Q: What is the target, and where does the binder sit?

A: It is an Hpt domain-containing protein from Acetobacteraceae, possibly just one domain of it. The site is mostly helical, with hydrophobic side chains and a stretch rich in glycine and alanine among charged residues.

Q: Here is the target: MSAIDPEIAGQLATDLPRDVFRTIVQTFEVDLARLVSEMIAAVKANDLEEYRRGAHGLAGAAGAIGARDLERAARRAMDPKDQTPPVTMIRDIGSLAQAALTELSALAREG

And the starting nanobody, with both chains numbered sequentially: QVQLQESGGGLVQAGGSLRLSCAASGNASSNDIMGWYRQAPGKEREFVAAITYNGNTFYADSVKGRFTISRDNAKNTVYLQMNSLKPEDTAVYYCASLNTRYWGQGTQVTVSS

The predicted pose of the binder on its target:
């Protein structure tokens, strides 16, 4: 099961010029990495508001590019009713983000 | 399901301006990657511009500096401001939600010399 929805990735690659597709993918790589880093910093600072704000941003970015597992994890992290500790969520999100970034990097090279 | 409706097309003289709108309805999301495409008679559909969920913009070389894509997430609407129009910009312009595969019906833009 791929970290990036192949139907979404395929549509973007088909419907966009190659250089635009590559640039969009690279932009999402940078954005995902930045958002995860910000969430990690928020957990270390015990700043739940910034943690959930980061999760909201991550859910949006992940959803746009078809990183479905990452999107679901981010939406759990933004939900104040979810009982999962932020430290546990960050570990899960980090793993899912790495898988998504690896696939995005491959798409950017081949795309 | 997403429905997209373009508006704002028409006839304009070279050097003029038009602003296209694309209203999204249905299950539309502010997370959508939105784009504008155009198709002139006898030609393949070509990419014009795209905008991501967070406002990053991308343009075809032929329109850079003349066209500006923007979005208003509160209204679920995407805009294409077209300045310094040329006869070569004559086409049917389509709005698309790229990550959901939905396309509008198109709006005609005609630029007279």
């Amino acid at each position: 099961m791929s970290a990036i929805d192949p139907e979404i990735a395929g549509q973007l690659a088909t419907d966009l010029p190659r250089d635009v597709f590559r640039t969009i993918v690279q932009t999402f790589e940078v954005d995902l990495a930045r958002l995860v880093s910000e969430m990690i910093a928020a957990v270390k600072a015990n700043d739940l508001e910034e943690y959930r704000r980061g999760a909201h941003g991550l859910a949006g970015a992940a959803g746009a590019i078809g990183a479905r597992d990452l999107e679901r994890a981010a939406r759990r992290a933004m939900d104040p009713k979810d009982q999962t500790p932020p430290v546990t969520m960050i570990r899960d999100i980090g793993s899912l983000a790495q898988a998504a970034l690896t696939e995005l990097s491959a798409l950017a090279r081949e795309g | 399901q997403v429905q997209l409706q373009e508006s704002g097309g028409g006839l304009v003289q070279a050097g003029g301006s038009l602003r296209l709108s694309c209203a999204a309805s249905g299950n539309a999301s502010s997370n959508d990657i939105m784009g504008w495409y155009r198709q002139a008679p006898g030609k393949e559909r070509e990419f014009v511009a795209a905008i991501t969920y967070n406002g990053n913009t991308f343009y075809a070389d032929s329109v850079k500096g003349r066209f500006t894509i923007s979005r208003d997430n509160a209204k679920n609407t995407v805009y294409l401001q077209m300045n310094s129009l040329k006869p070569e910009d004559t086409a049917v312009y389509y709005c698309a939600s790229l990550n959901t595969r939905y396309w509008g019906q198109g709006t005609q833009v005609t630029v007279s010399s």

What are the comparisons based on?

A: Every structure and binding verdict here comes from computation, with no experimental measurement behind it.

Q: How does the first trial, N54L+N99R, fare?

A: Predicted affinity rises sharply, and this becomes the incumbent, the best design so far. In CDR2, L54 trades a hydrogen bond to target D31 for packing against target D31, G57 and A61. In CDR3, R99 loses asparagine's bond to the target A64 backbone but still touches that residue and reaches target I8. Binder R101 also gains a salt bridge to target D15. Broader packing may explain the gain, though neither substitution is isolated.

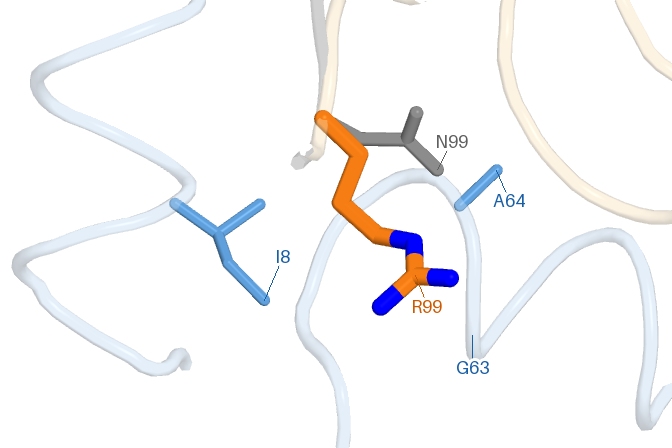
N99R beside target I8, G63 and A64, with the old side chain gray, the new one orange and target residues blue. Dashes in these pictures mark polar contacts in a single prediction; the text follows the consensus of the predictions, so the two can differ.

Q: What about adding A28E+D32Y+N56S?

A: The set is predicted to be advantageous and is carried forward. In CDR1, E28 reaches target H56 and G60 and pairs with target R75, where alanine had no lasting contact. D32 only grazed target A64, whereas Y32 lies against target F28, G60, A61 and A64 and hydrogen-bonds to target D31. Those small residues plausibly leave room for a ring. Binder S29 gains bonds to the target backbone, while S56 in CDR2 gives up asparagine's bond to target D31.

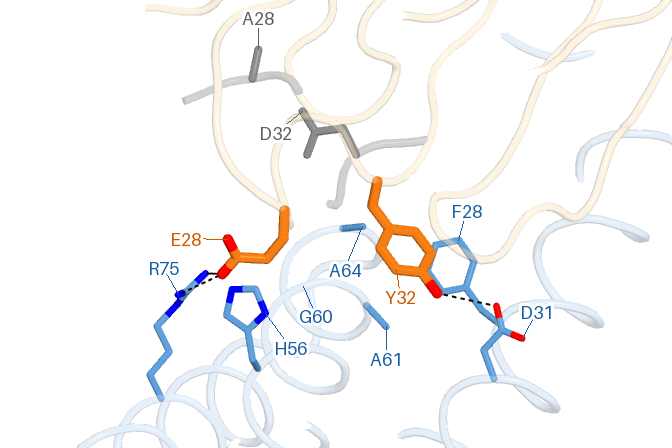
D32Y and A28E near target F28, D31, H56 and R75, with the old binder laid onto the new pose.

Q: What happens with E28S+S29R+Y32R?

A: Predicted affinity falls steeply. S28 loses the salt bridge to target R75, R29 loses serine's bonds to the target A59 and G60 backbone, and R32 leaves target F28 and D31. Both arginines pair with target E71 but sit near target R75, where repulsion may offset the benefit.

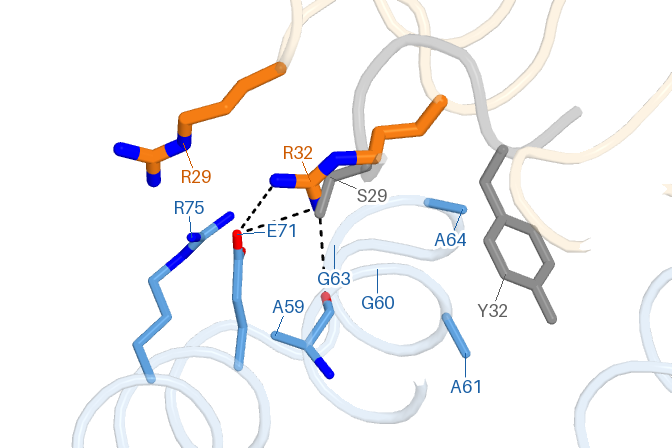
Y32R and S29R with target A59, G60, E71 and R75.

Q: And E28T+Y32L?

A: This pair is predicted to be very damaging. Neither new residue holds onto the target, so glutamate's salt bridge and tyrosine's packing vanish. The pose shifts and binder S29 loses its backbone bonds, suggesting that these CDR1 contacts depend on one another.

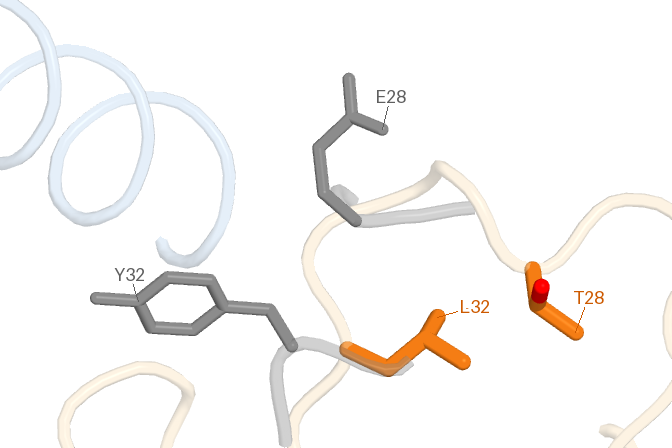
Y32L and E28T, with the old binder overlaid on the new pose and no target residue near enough to draw.

Q: How does S29F+R99Y compare?

A: It brings a large fall in predicted affinity. F29 touches target M78 but has no hydroxyl to replace serine's bonds to target A59, G60 and R75. Y99 still packs against target I8 and A64, without arginine's bond to the target G63 backbone. Either loss could matter.

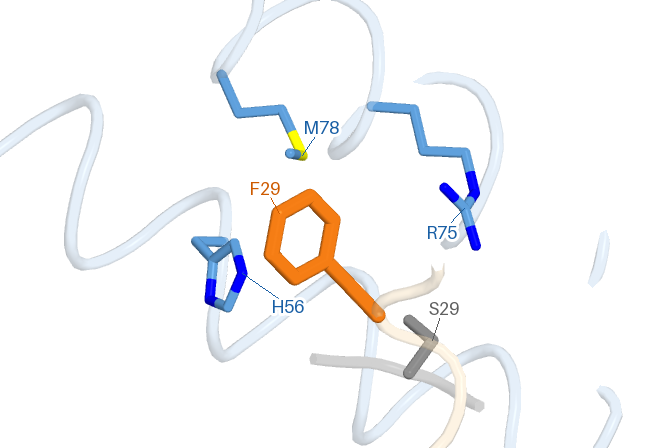
S29F with target H56, R75 and M78, the old binder overlaid on the new pose.

Q: What does E28A+Y32L+R99N do?

A: Predicted affinity drops far below the incumbent's. In a shifted pose, A28 lets go of target H56, G60 and R75, and N99 no longer reaches target I8. L32 covers target G60, G63 and A64 but misses target F28 and D31, so it seems only a partial substitute for tyrosine.

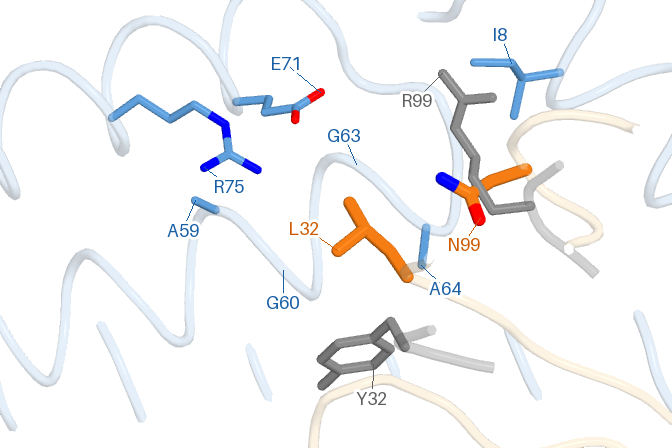
Y32L and R99N with target I8, G60, G63 and A64.

Q: What about S29G alone?

A: That single substitution is predicted to be severely damaging. Glycine keeps none of serine's contacts, and neighboring binder E28 loses target H56, G60 and R75 too. Serine probably anchors the loop through its hydrogen bonds, although glycine's flexibility may also contribute.

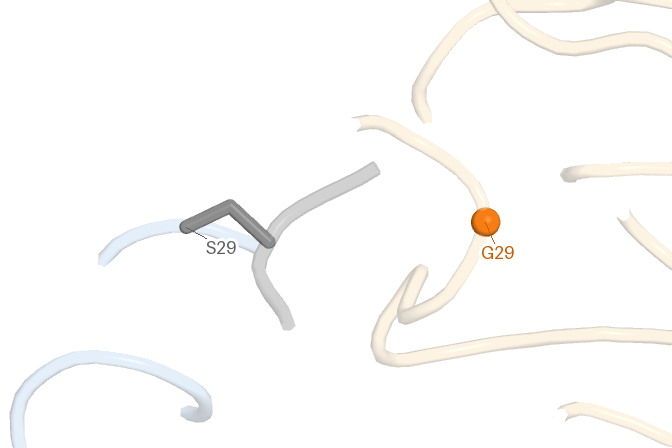
S29G, with the old binder overlaid on the new pose and no target residue within drawing range.

Q: And the trial with E28T+S29L+Y59D?

A: Predicted affinity falls heavily. T28 and L29 lose the hold around target G60 and R75, and D59 in CDR2 loses a faint touch on target V20. The pose changes, with binder Y53 bonding to target D31 in place of binder Y32. Disruption of CDR1 is the likeliest cause.

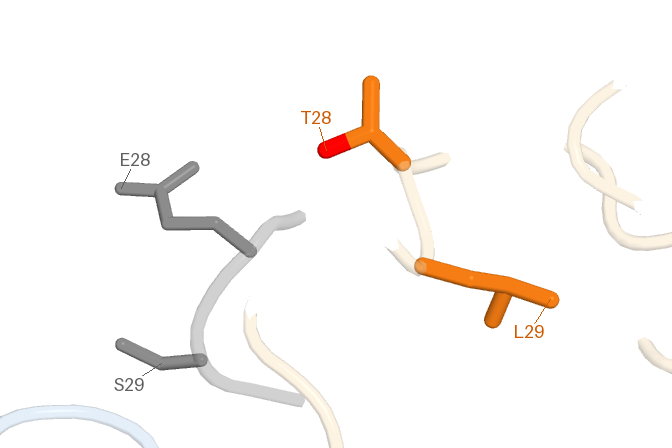
S29L and E28T, with the old binder superimposed on the new pose and no target residue close enough to show.

Q: What does Y59K do by itself?

A: It is predicted to be tolerated, with about the same affinity, so the incumbent stays. Tyrosine only brushes target V20 and lysine makes no stable contact, which fits a peripheral position.

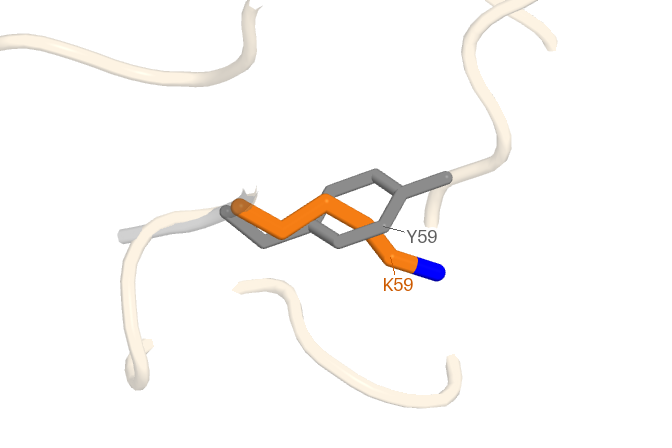
Y59K, with no target residue near enough to draw.

Q: How does F58L+L98V turn out?

A: The pair is predicted to be highly damaging. In CDR2, F58 spans target V20, T23, I24 and T27, a surface that leucine merely skims. In CDR3, L98 rests on target L12 and L16, whereas valine meets target I24 in a shifted pose. Binder E28 loses its contacts as well. The smaller side chains may seat the nanobody less well.

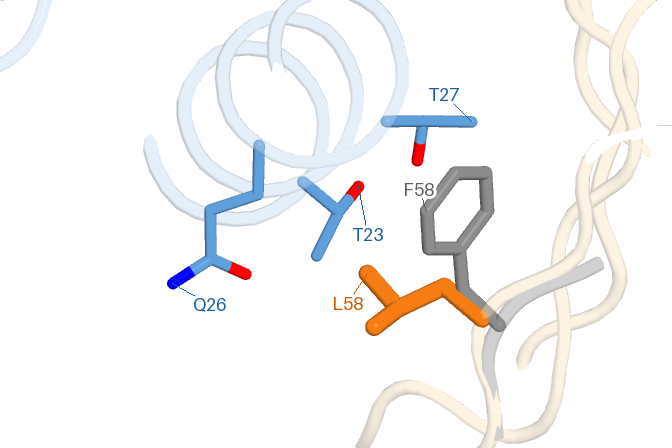
F58L with target T23, Q26 and T27, the old binder overlaid on the new pose.

Q: What about N31L?

A: Predicted affinity rises, making this the new incumbent. Neither asparagine nor leucine at this CDR1 position steadily touches the target, and binder S29 loses its bond to the target G60 backbone. The contacts do not explain the gain.

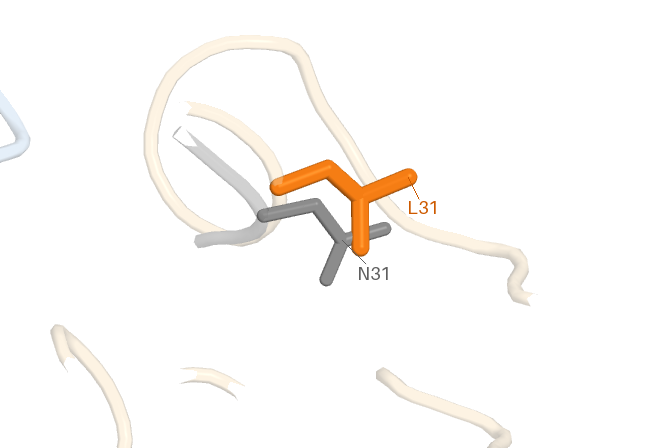
N31L, with no target residue within drawing range.

Q: What follows from Y32N+R101G?

A: It is predicted to be damaging. N32 retains target F28 and A64 but loses target G60, A61 and the bond to target D31. In CDR3, G101 gives up arginine's packing on target Q11 and its salt bridge to target D15. The bridge from binder E28 to target R75 also goes, so lost charge pairing may contribute.

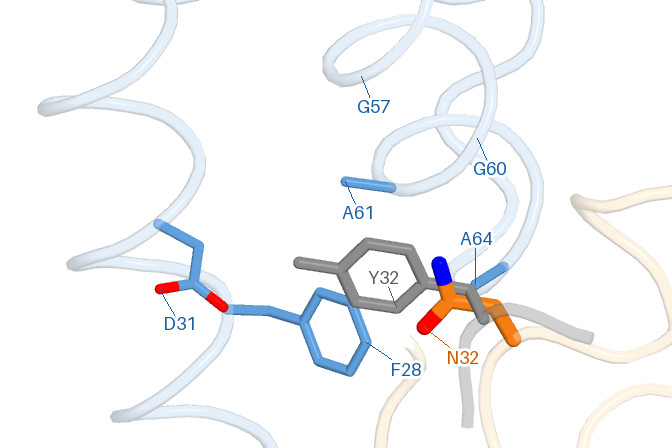
Y32N with target F28, D31, G60, A61 and A64.

Q: And Y32K+Y59V+L98I?

A: Predicted affinity falls a long way. K32 keeps none of the ring's contacts, V59 loses a marginal one, and I98 exchanges target L12 for target D15 while staying on target L16. The binder moves and its E28 disengages. A charged, flexible lysine probably suits tyrosine's largely nonpolar patch poorly.

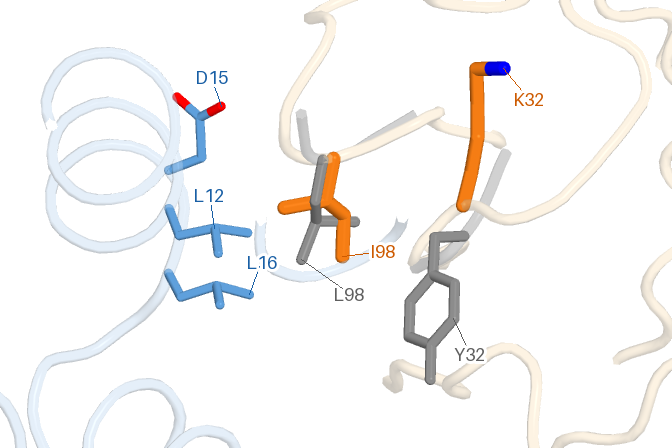
Y32K and L98I with target L12, D15 and L16, the old binder overlaid on the new pose.

Q: How about S56Y+L98S?

A: Together they are predicted to be strongly damaging. Y56 packs against target T27, which serine hardly reached, but S98 keeps target L12 while losing target L16. The pose shifts and binder E28 detaches. A small polar residue seems a poor partner for those leucines, though Y56 could share the blame.

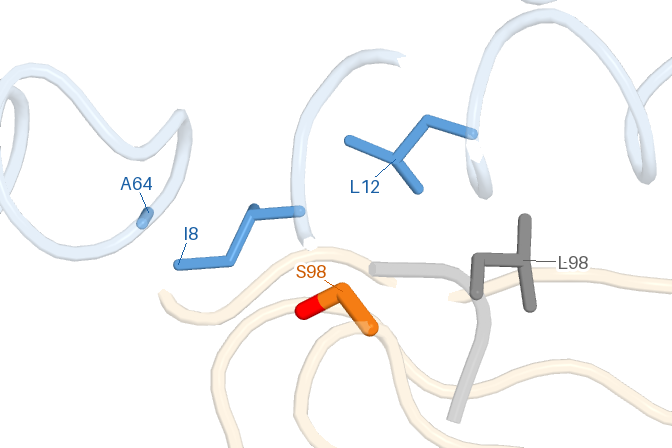
L98S with target I8, L12 and A64, the old binder overlaid on the new pose.

Q: What is the result of Y32A+L54F+L98I?

A: Predicted affinity falls. A32 only grazes the patch tyrosine covered, F54 moves from target D31 to target L35 and G57, and I98 keeps target L16 without target L12. The new ring's packing apparently fails to make up for the losses.

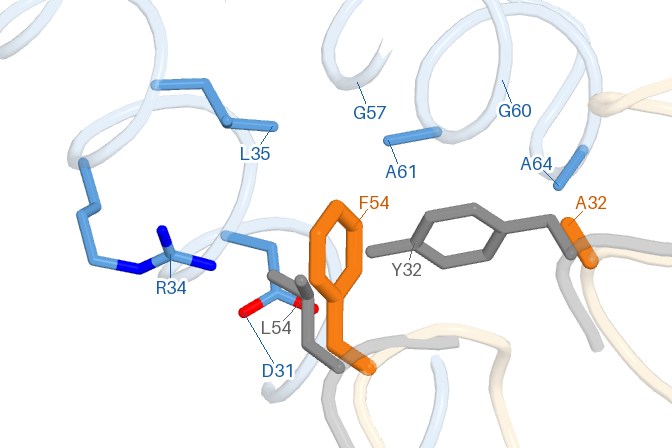
Y32A and L54F with target D31, L35, G57, G60 and A64.

Q: What about F58Y+Y59K+R101E?

A: The combination is predicted to be very damaging. Y58 keeps target T27 but loses target T23 and I24, and E101 puts a negative charge beside target D15, where arginine formed a salt bridge. K59 stays off the target and was tolerated alone, which points toward the other substitutions.

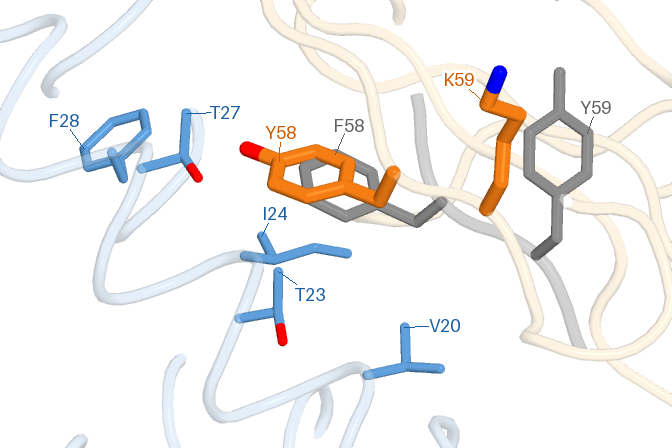
F58Y and Y59K with target V20, T23, I24 and T27.

Q: And Y32A+R101G?

A: Predicted affinity falls sharply. Of tyrosine's partners, A32 keeps only target A64, and G101 loses the bridge to target D15. Y32N+R101G suffered less, perhaps because asparagine still reaches target F28. Context matters too, since Y32A accompanied a milder fall alongside L54F+L98I.

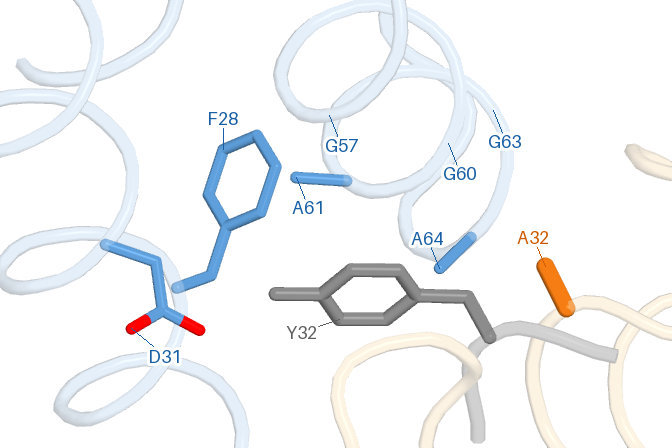
Y32A with target F28, D31, G60, A61 and A64.

Q: Which design is best overall?

A: The one carrying A28E+N31L+D32Y+N54L+N56S+N99R, with a confidently modelled interface and predicted affinity far above the start.

Its sequence is: QVQLQESGGGLVQAGGSLRLSCAASGNESSLYIMGWYRQAPGKEREFVAAITYLGSTFYADSVKGRFTISRDNAKNTVYLQMNSLKPEDTAVYYCASLRTRYWGQGTQVTVSS

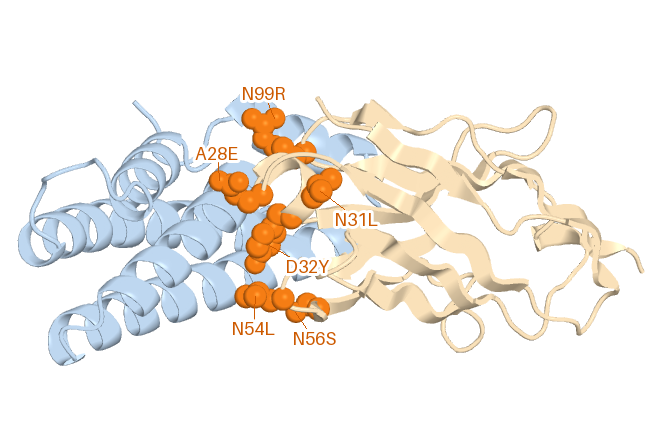
The whole final complex, with the target pale blue, the binder pale orange and side chains that differ from the start as orange spheres.

Q: What does this target want from a binder?

A: In CDR1, the predictions favor an acid at 28 facing target R75, a small hydrogen-bonding serine at 29 against the target backbone, and tyrosine at 32 covering the glycine and alanine patch while bonding to target D31. Of these, only serine's value is isolated by a single substitution. Leucine at 31 is also favored, for unclear reasons.

Elsewhere they favor leucine at 54, phenylalanine at 58 on target T23, I24 and T27, and leucine at 98 on target L12 and L16. Arginine suits 99, reaching target I8 and G63, and 101, pairing with target D15. These preferences all come from combined substitutions. The binder's framework Y37 and F47 also contact the target but are never varied.

The predictions argue against removing or enlarging the side chain at 29, replacing the ring at 32, shrinking 58 or 98, and placing positive charge near target R75 or negative charge near target D15.